The target is a MerR family transcriptional regulator from Actinomyces, possibly just one domain of it. The site spans helices, short strands and loops, mixing exposed backbone and nonpolar patches with charged side chains.

Target sequence: MRIGDFAARAGLTARQVRHYTDTGLVPVIRLRNGYRDYDPADVERARRVHALIGVGLSCEQVRPLVGCLGSEETAVCPAARRALAARLAVVEERIESLRAIRRLLRDRLAATEPRRH

Starting nanobody (VHH) sequence: QLQLVESGGGLVQPGGSLRLSCAASGFTISSYDMAWVRQPHGKGLEYIATIRLYGGRTYYSDSVKGRFTISRDNAKNTLYLQMNSLKPEDTAMYYCARLGYPGSGNESYKGQGTQVTVSS

Predicted structure:
């Protein structure tokens, strides 16, 4: 299918699909006239690629995973699981850092609270 | 040195069967997602069957589901398409394809095709 139809089926923009194609994340066949033609079977793969980008993986981190992203929905491949776990650990460390900053701000605001007026 | 050579096409009457073969050389078919695509004369390309690298799961277009079966023989490095209950609208050039990812060294390839004609 052409990029416009593929993007619509995947719930993505044509620009997003082109970006994922050009960075090696979504497969395509080149037609005799040089146009790109997408396999409808890869609609779900494109959705999964987009989801991984959405949780903060880079294109470089997703690229080695694309082969297994077309697998059965109920079985996440070990490489994808490891990448998600590593990303979660980074996010959890950031949450703790932000909690510490929040505590410091609350303490400073309490210490500067006006007492008369 | 990468080649996909389709064979097994021909003239068949409606309701008949054909088995297409795709001999691959220069790469191992079990290492890639593989597909059969077809192009009726003067029309666009249609992906009709895909067999995935992981798990060997298959996908079929609605137009062929229940009638066509994709399979592969890794020992012969050969992809197959069993076509049953053929209809005149199945008339097309049929191509074997290796799906690939541009810019990552896993390029897609398509053979020269084999003609299937369903006519009484």
């Amino acid at each position: 299918m052409r990029i416009g139809d593929f993007a619509a089926r995947a719930g993505l923009t044509a620009r997003q699909v082109r970006h994922y194609t050009d960075t090696g994340l979504v497969p395509v066949i080149r037609l005799r006239n040089g146009y790109r033609d997408y396999d409808p079977a890869d609609v779900e793969r494109a959705r999964r690629v987009h989801a991984l980008i959405g949780v903060g993986l880079s294109c470089e981190q997703v690229r080695p995973l694309v082969g297994c992203l077309g697998s059965e929905e109920t079985a996440v491949c070990p490489a994808a699981r490891r990448a998600l776990a590593a990303r979660l650990a980074v996010v959890e460390e950031r949450i703790e850092s932000l909690r510490a900053i929040r505590r410091l701000l609350r303490d400073r605001l309490a210490a500067t609270e006006p007492r008369r007026h | 040195q990468l080649q996909l050579v389709e064979s097994g096409g021909g003239l068949v009457q409606p309701g008949g069967s054909l088995r297409l073969s795709c001999a691959a050389s220069g790469f191992t078919i079990s290492s890639y997602d593989m597909a059969w695509v077809r192009q009726p004369h003067g029309k666009g390309l249609e992906y009709i069957a895909t067999i995935r690298l992981y798990g060997g799961r298959t996908y079929y277009s609605d137009s062929v589901k229940g009638r066509f079966t994709i399979s592969r023989d890794n020992a012969k490095n050969t992809l197959y398409l069993q076509m049953n209950s053929l209809k005149p609208e199945d008339t097309a050039m049929y191509y074997c394809a290796r799906l690939g990812y541009p810019g990552s060294g896993n390029e897609s390839y398509k053979g020269q095709g084999t003609q299937v004609t369903v006519s009484s």

All structures and binding effects here come from computed models of the complex, not from measurements. Residues are numbered sequentially along each chain rather than by an antibody scheme. Each variant edits the working design, the best binder so far, and is compared with it.

## Position 102

What does P102Y do to a proline resting on target T21 and V28? Predicted binding is unchanged, and the edit is not kept. The tyrosine lies against target D22 instead, perhaps an even trade.

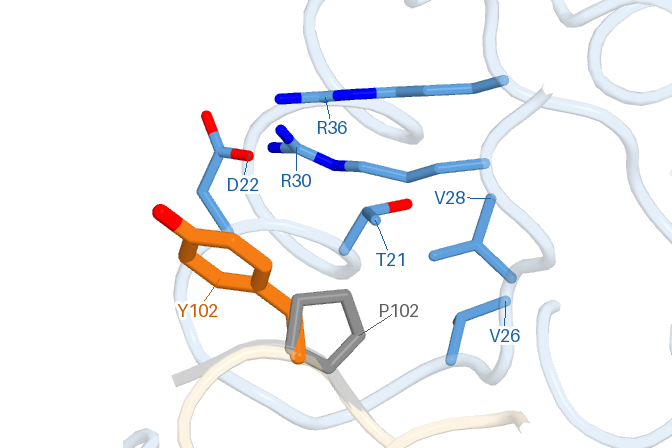
P102Y, with the old side chain gray, the new one orange, and target residues including T21, D22 and V28 blue. Here and below, any dashes link polar atoms that lie close in one sampled model; a bond that most other predictions lack is treated as absent in the text.

## Positions 103 and 107

Do G103A and E107D matter, when neither original residue steadily touches the target? Computed binding drops sharply, with no reliable pose. Lost glycine flexibility could contribute, but the two effects cannot be separated.

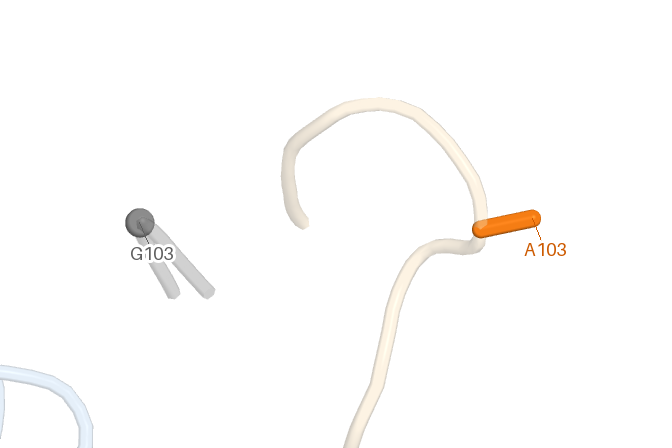
G103A, with the variant overlaid on the earlier design's pose.

## Position 55

What about G55R, at a glycine with no lasting target contact? Predicted binding is improved, and the edit is carried forward. The new arginine and binder R57 both form salt bridges with target E73, suggesting that positive charge suits this acidic stretch.

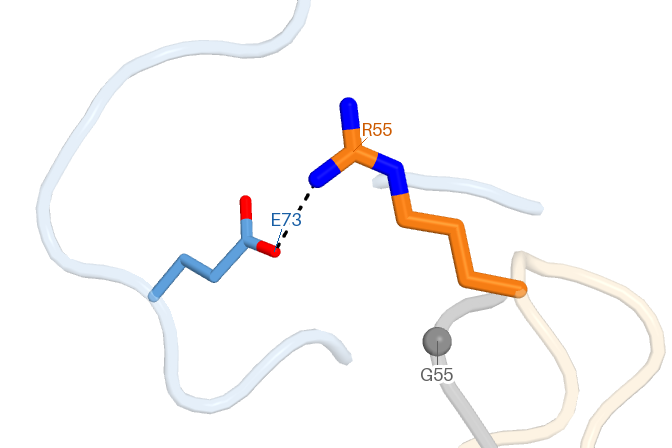
G55R beside target E73.

## Positions 31 and 55

What if S31N changes a noncontacting serine while R55G removes the arginine paired with target E73? Computed binding goes down. That salt bridge disappears, as do binder Y59's hydrogen bonds to the backbone of target G70 and E72. The reversal is the likelier cause, though S31N may contribute.

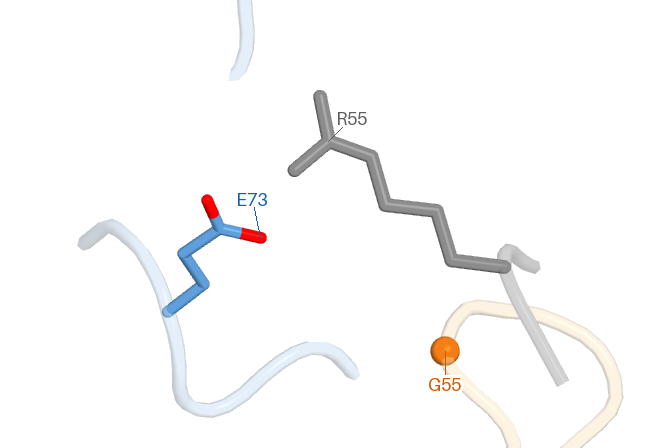
R55G beside target E73.

## Positions 32 and 53

How do Y32F and L53A fare, at two residues without steady target contact? They bring a large predicted gain, and both join the working design. Neither new side chain engages the target, although binder R52 gains a hydrogen bond to target L69's backbone and binder L99 meets target D39, while some other contacts lapse. The binding loops may settle differently, but neither edit can be credited alone.

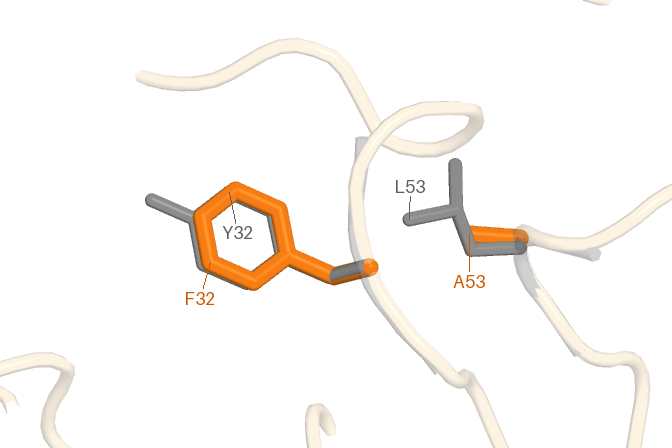
Y32F and L53A, with no target residue near enough to draw.

## Position 108

What follows from S108G, where serine touches target I29 and hydrogen-bonds to target R30's backbone? Computed binding holds level, and serine stays. Glycine bonds to R30 through its own backbone, which may make the side chain dispensable.

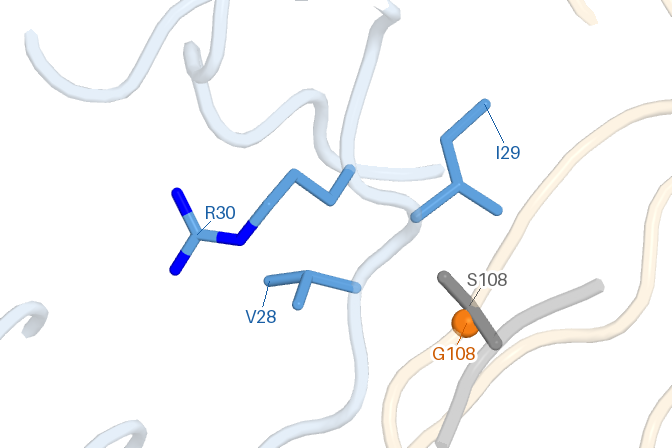
S108G near target V28, I29 and R30.

## Positions 104 and 108

What if that same S108G comes with S104T, at a serine grazing target G24 and R63? Predicted binding is about the same, and neither edit is kept. Threonine only brushes G24 and glycine again bonds to target R30, so the added methyl group seems to find little use.

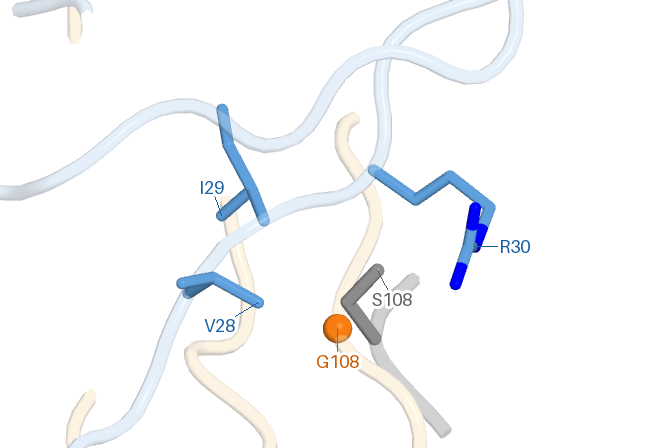
S108G in the paired variant, near target V28, I29 and R30.

## Positions 50 and 101

Binder T50 hydrogen-bonds to target D39, while binder Y101 lies on target G24 through P27 and V66 and hydrogen-bonds to R45. What do T50A and Y101L do? The pair is computed to be strongly unfavorable, leaving no dependable pose. Both hydroxyls and a broad aromatic surface vanish together, so either edit could be responsible.

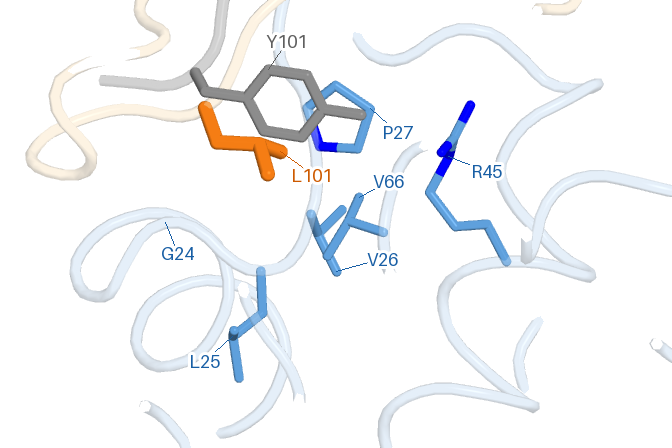
Y101L among target G24 through P27, R45 and V66.

## Position 54

How does Y54N fare, replacing a tyrosine that covers target G67, C68 and S71 and hydrogen-bonds to E72? The result is a large predicted loss. Asparagine makes no steady target contact, probably because it lacks the ring's reach and flat surface.

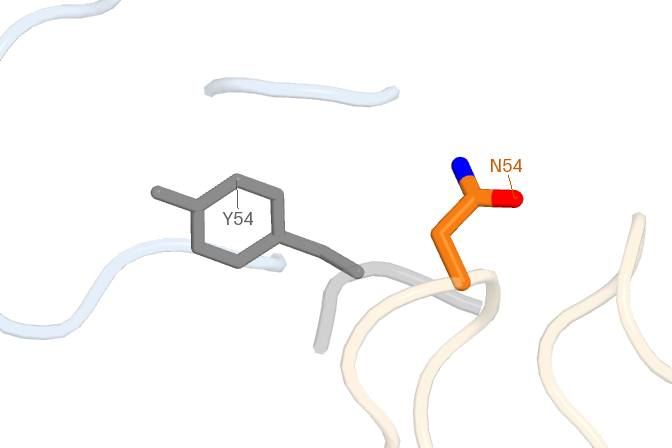
Y54N, with the old binder overlaid on the new pose.

## Positions 54 and 59

What if Y54H replaces that same ring, alongside Y59Q at a tyrosine touching target A41 and bonding to target G70's backbone? Predicted binding is greatly reduced. Histidine still covers target G67, C68 and S71, and glutamine still meets A41, but both tyrosine hydrogen bonds are gone. Packing alone appears insufficient, though each edit's share is unknown.

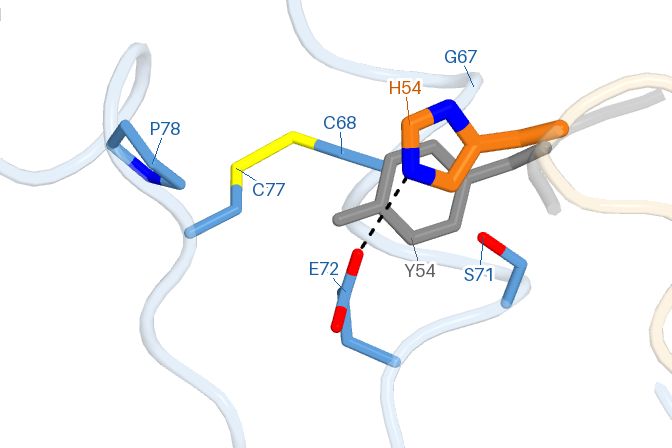
Y54H near target G67, C68, S71 and E72.

## Positions 33 and 102

Binder D33 forms a salt bridge with target R45 near target D42, and binder P102 rests on target T21 and V28. What comes of D33Y with P102S? Computed binding falls steeply, and no trustworthy pose emerges. The lost charge, added bulk or a looser loop could each contribute.

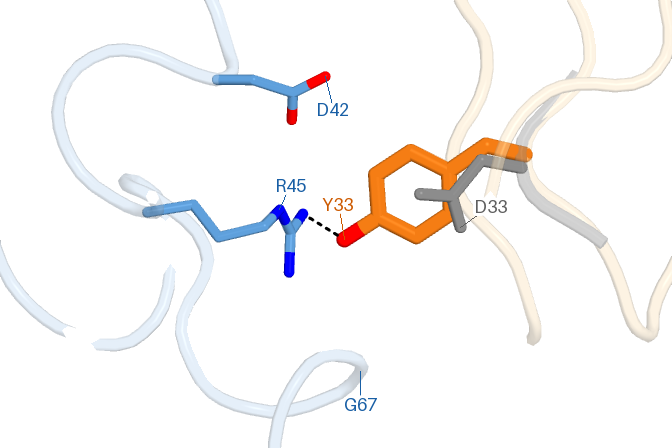
D33Y near target D42, R45 and G67.

## Position 33

What about D33E alone, lengthening the acid paired with target R45? This is computed to be highly unfavorable. The salt bridge survives, but the pose shifts and binder Y101 loses its hydrogen bond to R45. Length apparently matters here even when charge is preserved.

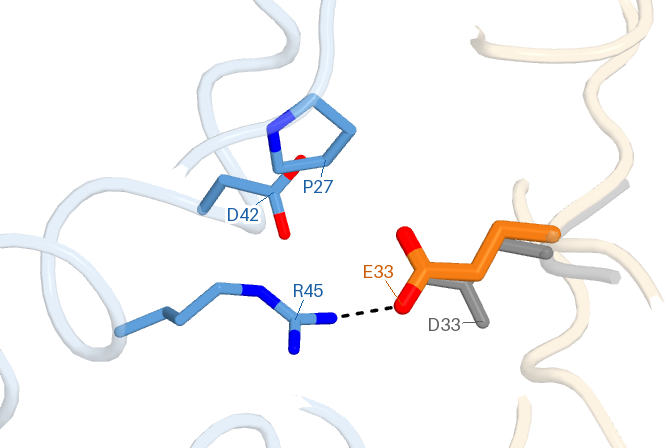
D33E near target P27, D42 and R45.

## Position 100

What does G100Y do where glycine shares a backbone hydrogen bond with target V28? Predicted binding is reduced. Tyrosine keeps that bond, adds packing against target V28 and I29, and hydrogen-bonds to target R30. These contacts do not explain the loss; loop strain is one possibility.

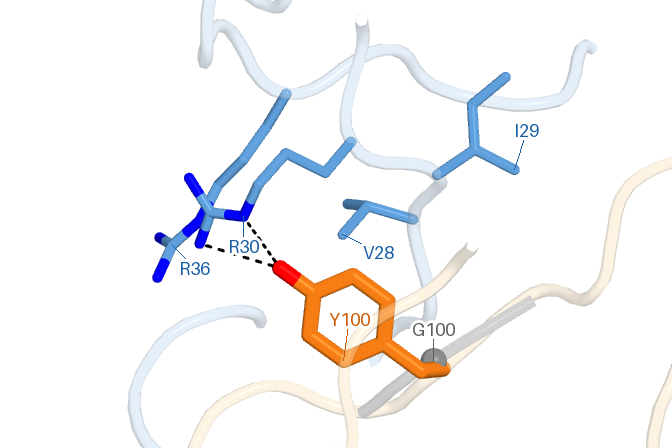
G100Y beside target V28, I29, R30 and R36.

## Positions 55 and 58

Binder R55 now only skims target E72, and binder T58 has no stable target partner. How do R55G and T58K fare? Computed binding goes down. Neither new residue engages the target, and contacts elsewhere rearrange, with binder Y54 leaving target G67. Either edit may disturb their shared loop.

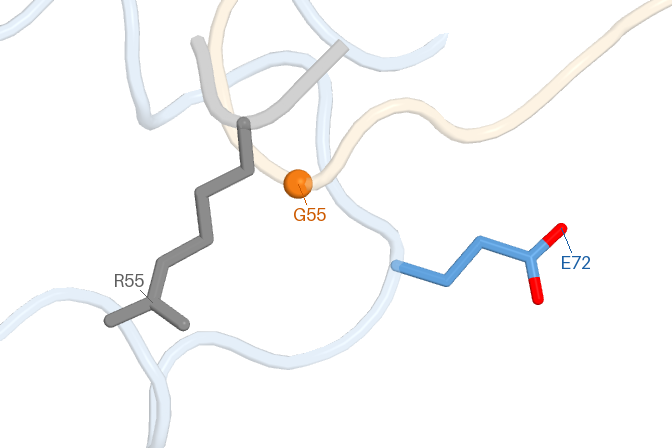
R55G beside target E72.

## Position 102, phenylalanine

What happens when P102F replaces the proline on target T21 and V28? There is a predicted loss. The ring lies against target D22 and R30 instead, and binder L99 and A97 lose their respective contacts with target P27 and I29. Tyrosine is neutral in the starting design, so the cost may depend on the missing hydroxyl or the surrounding sequence.

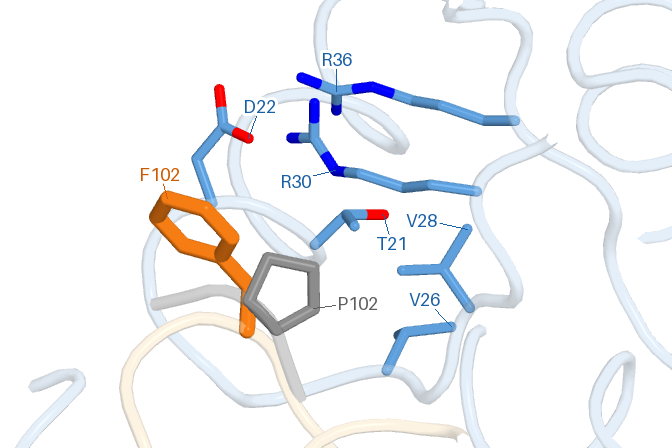
P102F near target T21, D22, V28 and R30.

## Position 103

How does G103H affect a glycine lightly touching target T21 through G24? Predicted binding is essentially unchanged, and glycine stays. Histidine only grazes target D22, though binder Y101 loses its contacts with target R45 and V66. This tolerance argues against a strict need for glycine.

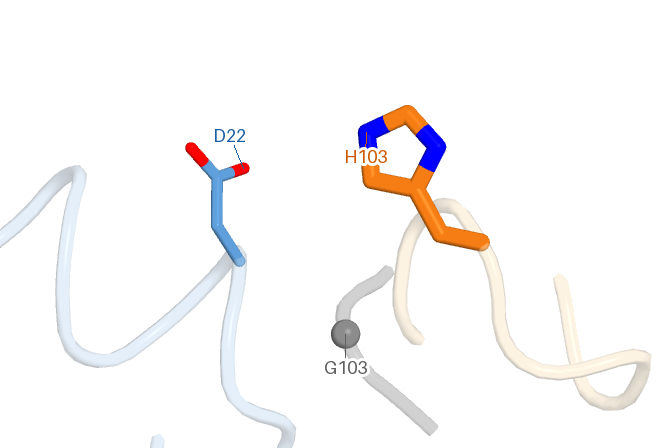
G103H near target D22, with the old binder overlaid on the new pose.

## Position 102, aspartate

What does P102D do at the proline's contact with target T21 and V28? Computed binding goes far down, and the binder cannot be placed reliably. A carboxylate probably sits poorly beside nonpolar V28 and acidic target D22.

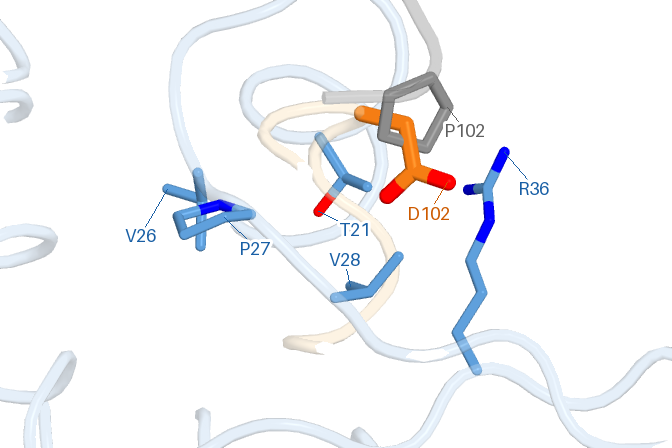
P102D overlaid on the earlier design's pose, near target T21, V26, P27 and V28.

## What the predictions favor

Which design ranks highest? The one carrying Y32F, L53A and G55R, with predicted binding far above the start.

Final sequence: QLQLVESGGGLVQPGGSLRLSCAASGFTISSFDMAWVRQPHGKGLEYIATIRAYRGRTYYSDSVKGRFTISRDNAKNTLYLQMNSLKPEDTAMYYCARLGYPGSGNESYKGQGTQVTVSS

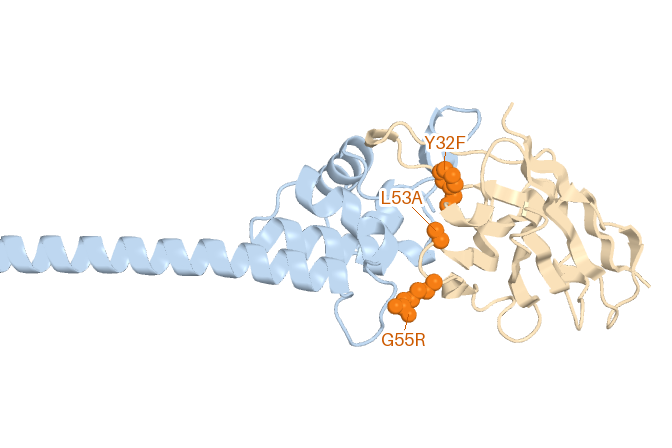
The final complex, with the target pale blue, the binder pale orange and the side chains changed by Y32F, L53A and G55R as orange spheres.

What does this target want from a binder? The predictions favor tyrosines that both pack and hydrogen-bond, most clearly binder Y54 against target G67, C68, S71 and E72. Binder Y59 and Y101 play similar roles, though they are tested only in paired edits, as is the hydrogen-bonding T50. A short acid at binder position 33 suits target R45, while compact G100 and P102 fit beside target V28. Binder Y47, R52 and L99 also carry the modelled interface but are never varied.

Around this core, the predictions favor binder R55 near the target's acidic stretch, and F32 together with A53. Binder positions 103, 104 and 108 tolerate some change. The edits to avoid are lengthening the acid at 33, shrinking 54 to asparagine, adding bulk at 100, placing aspartate or phenylalanine at 102, and combining G103A with E107D.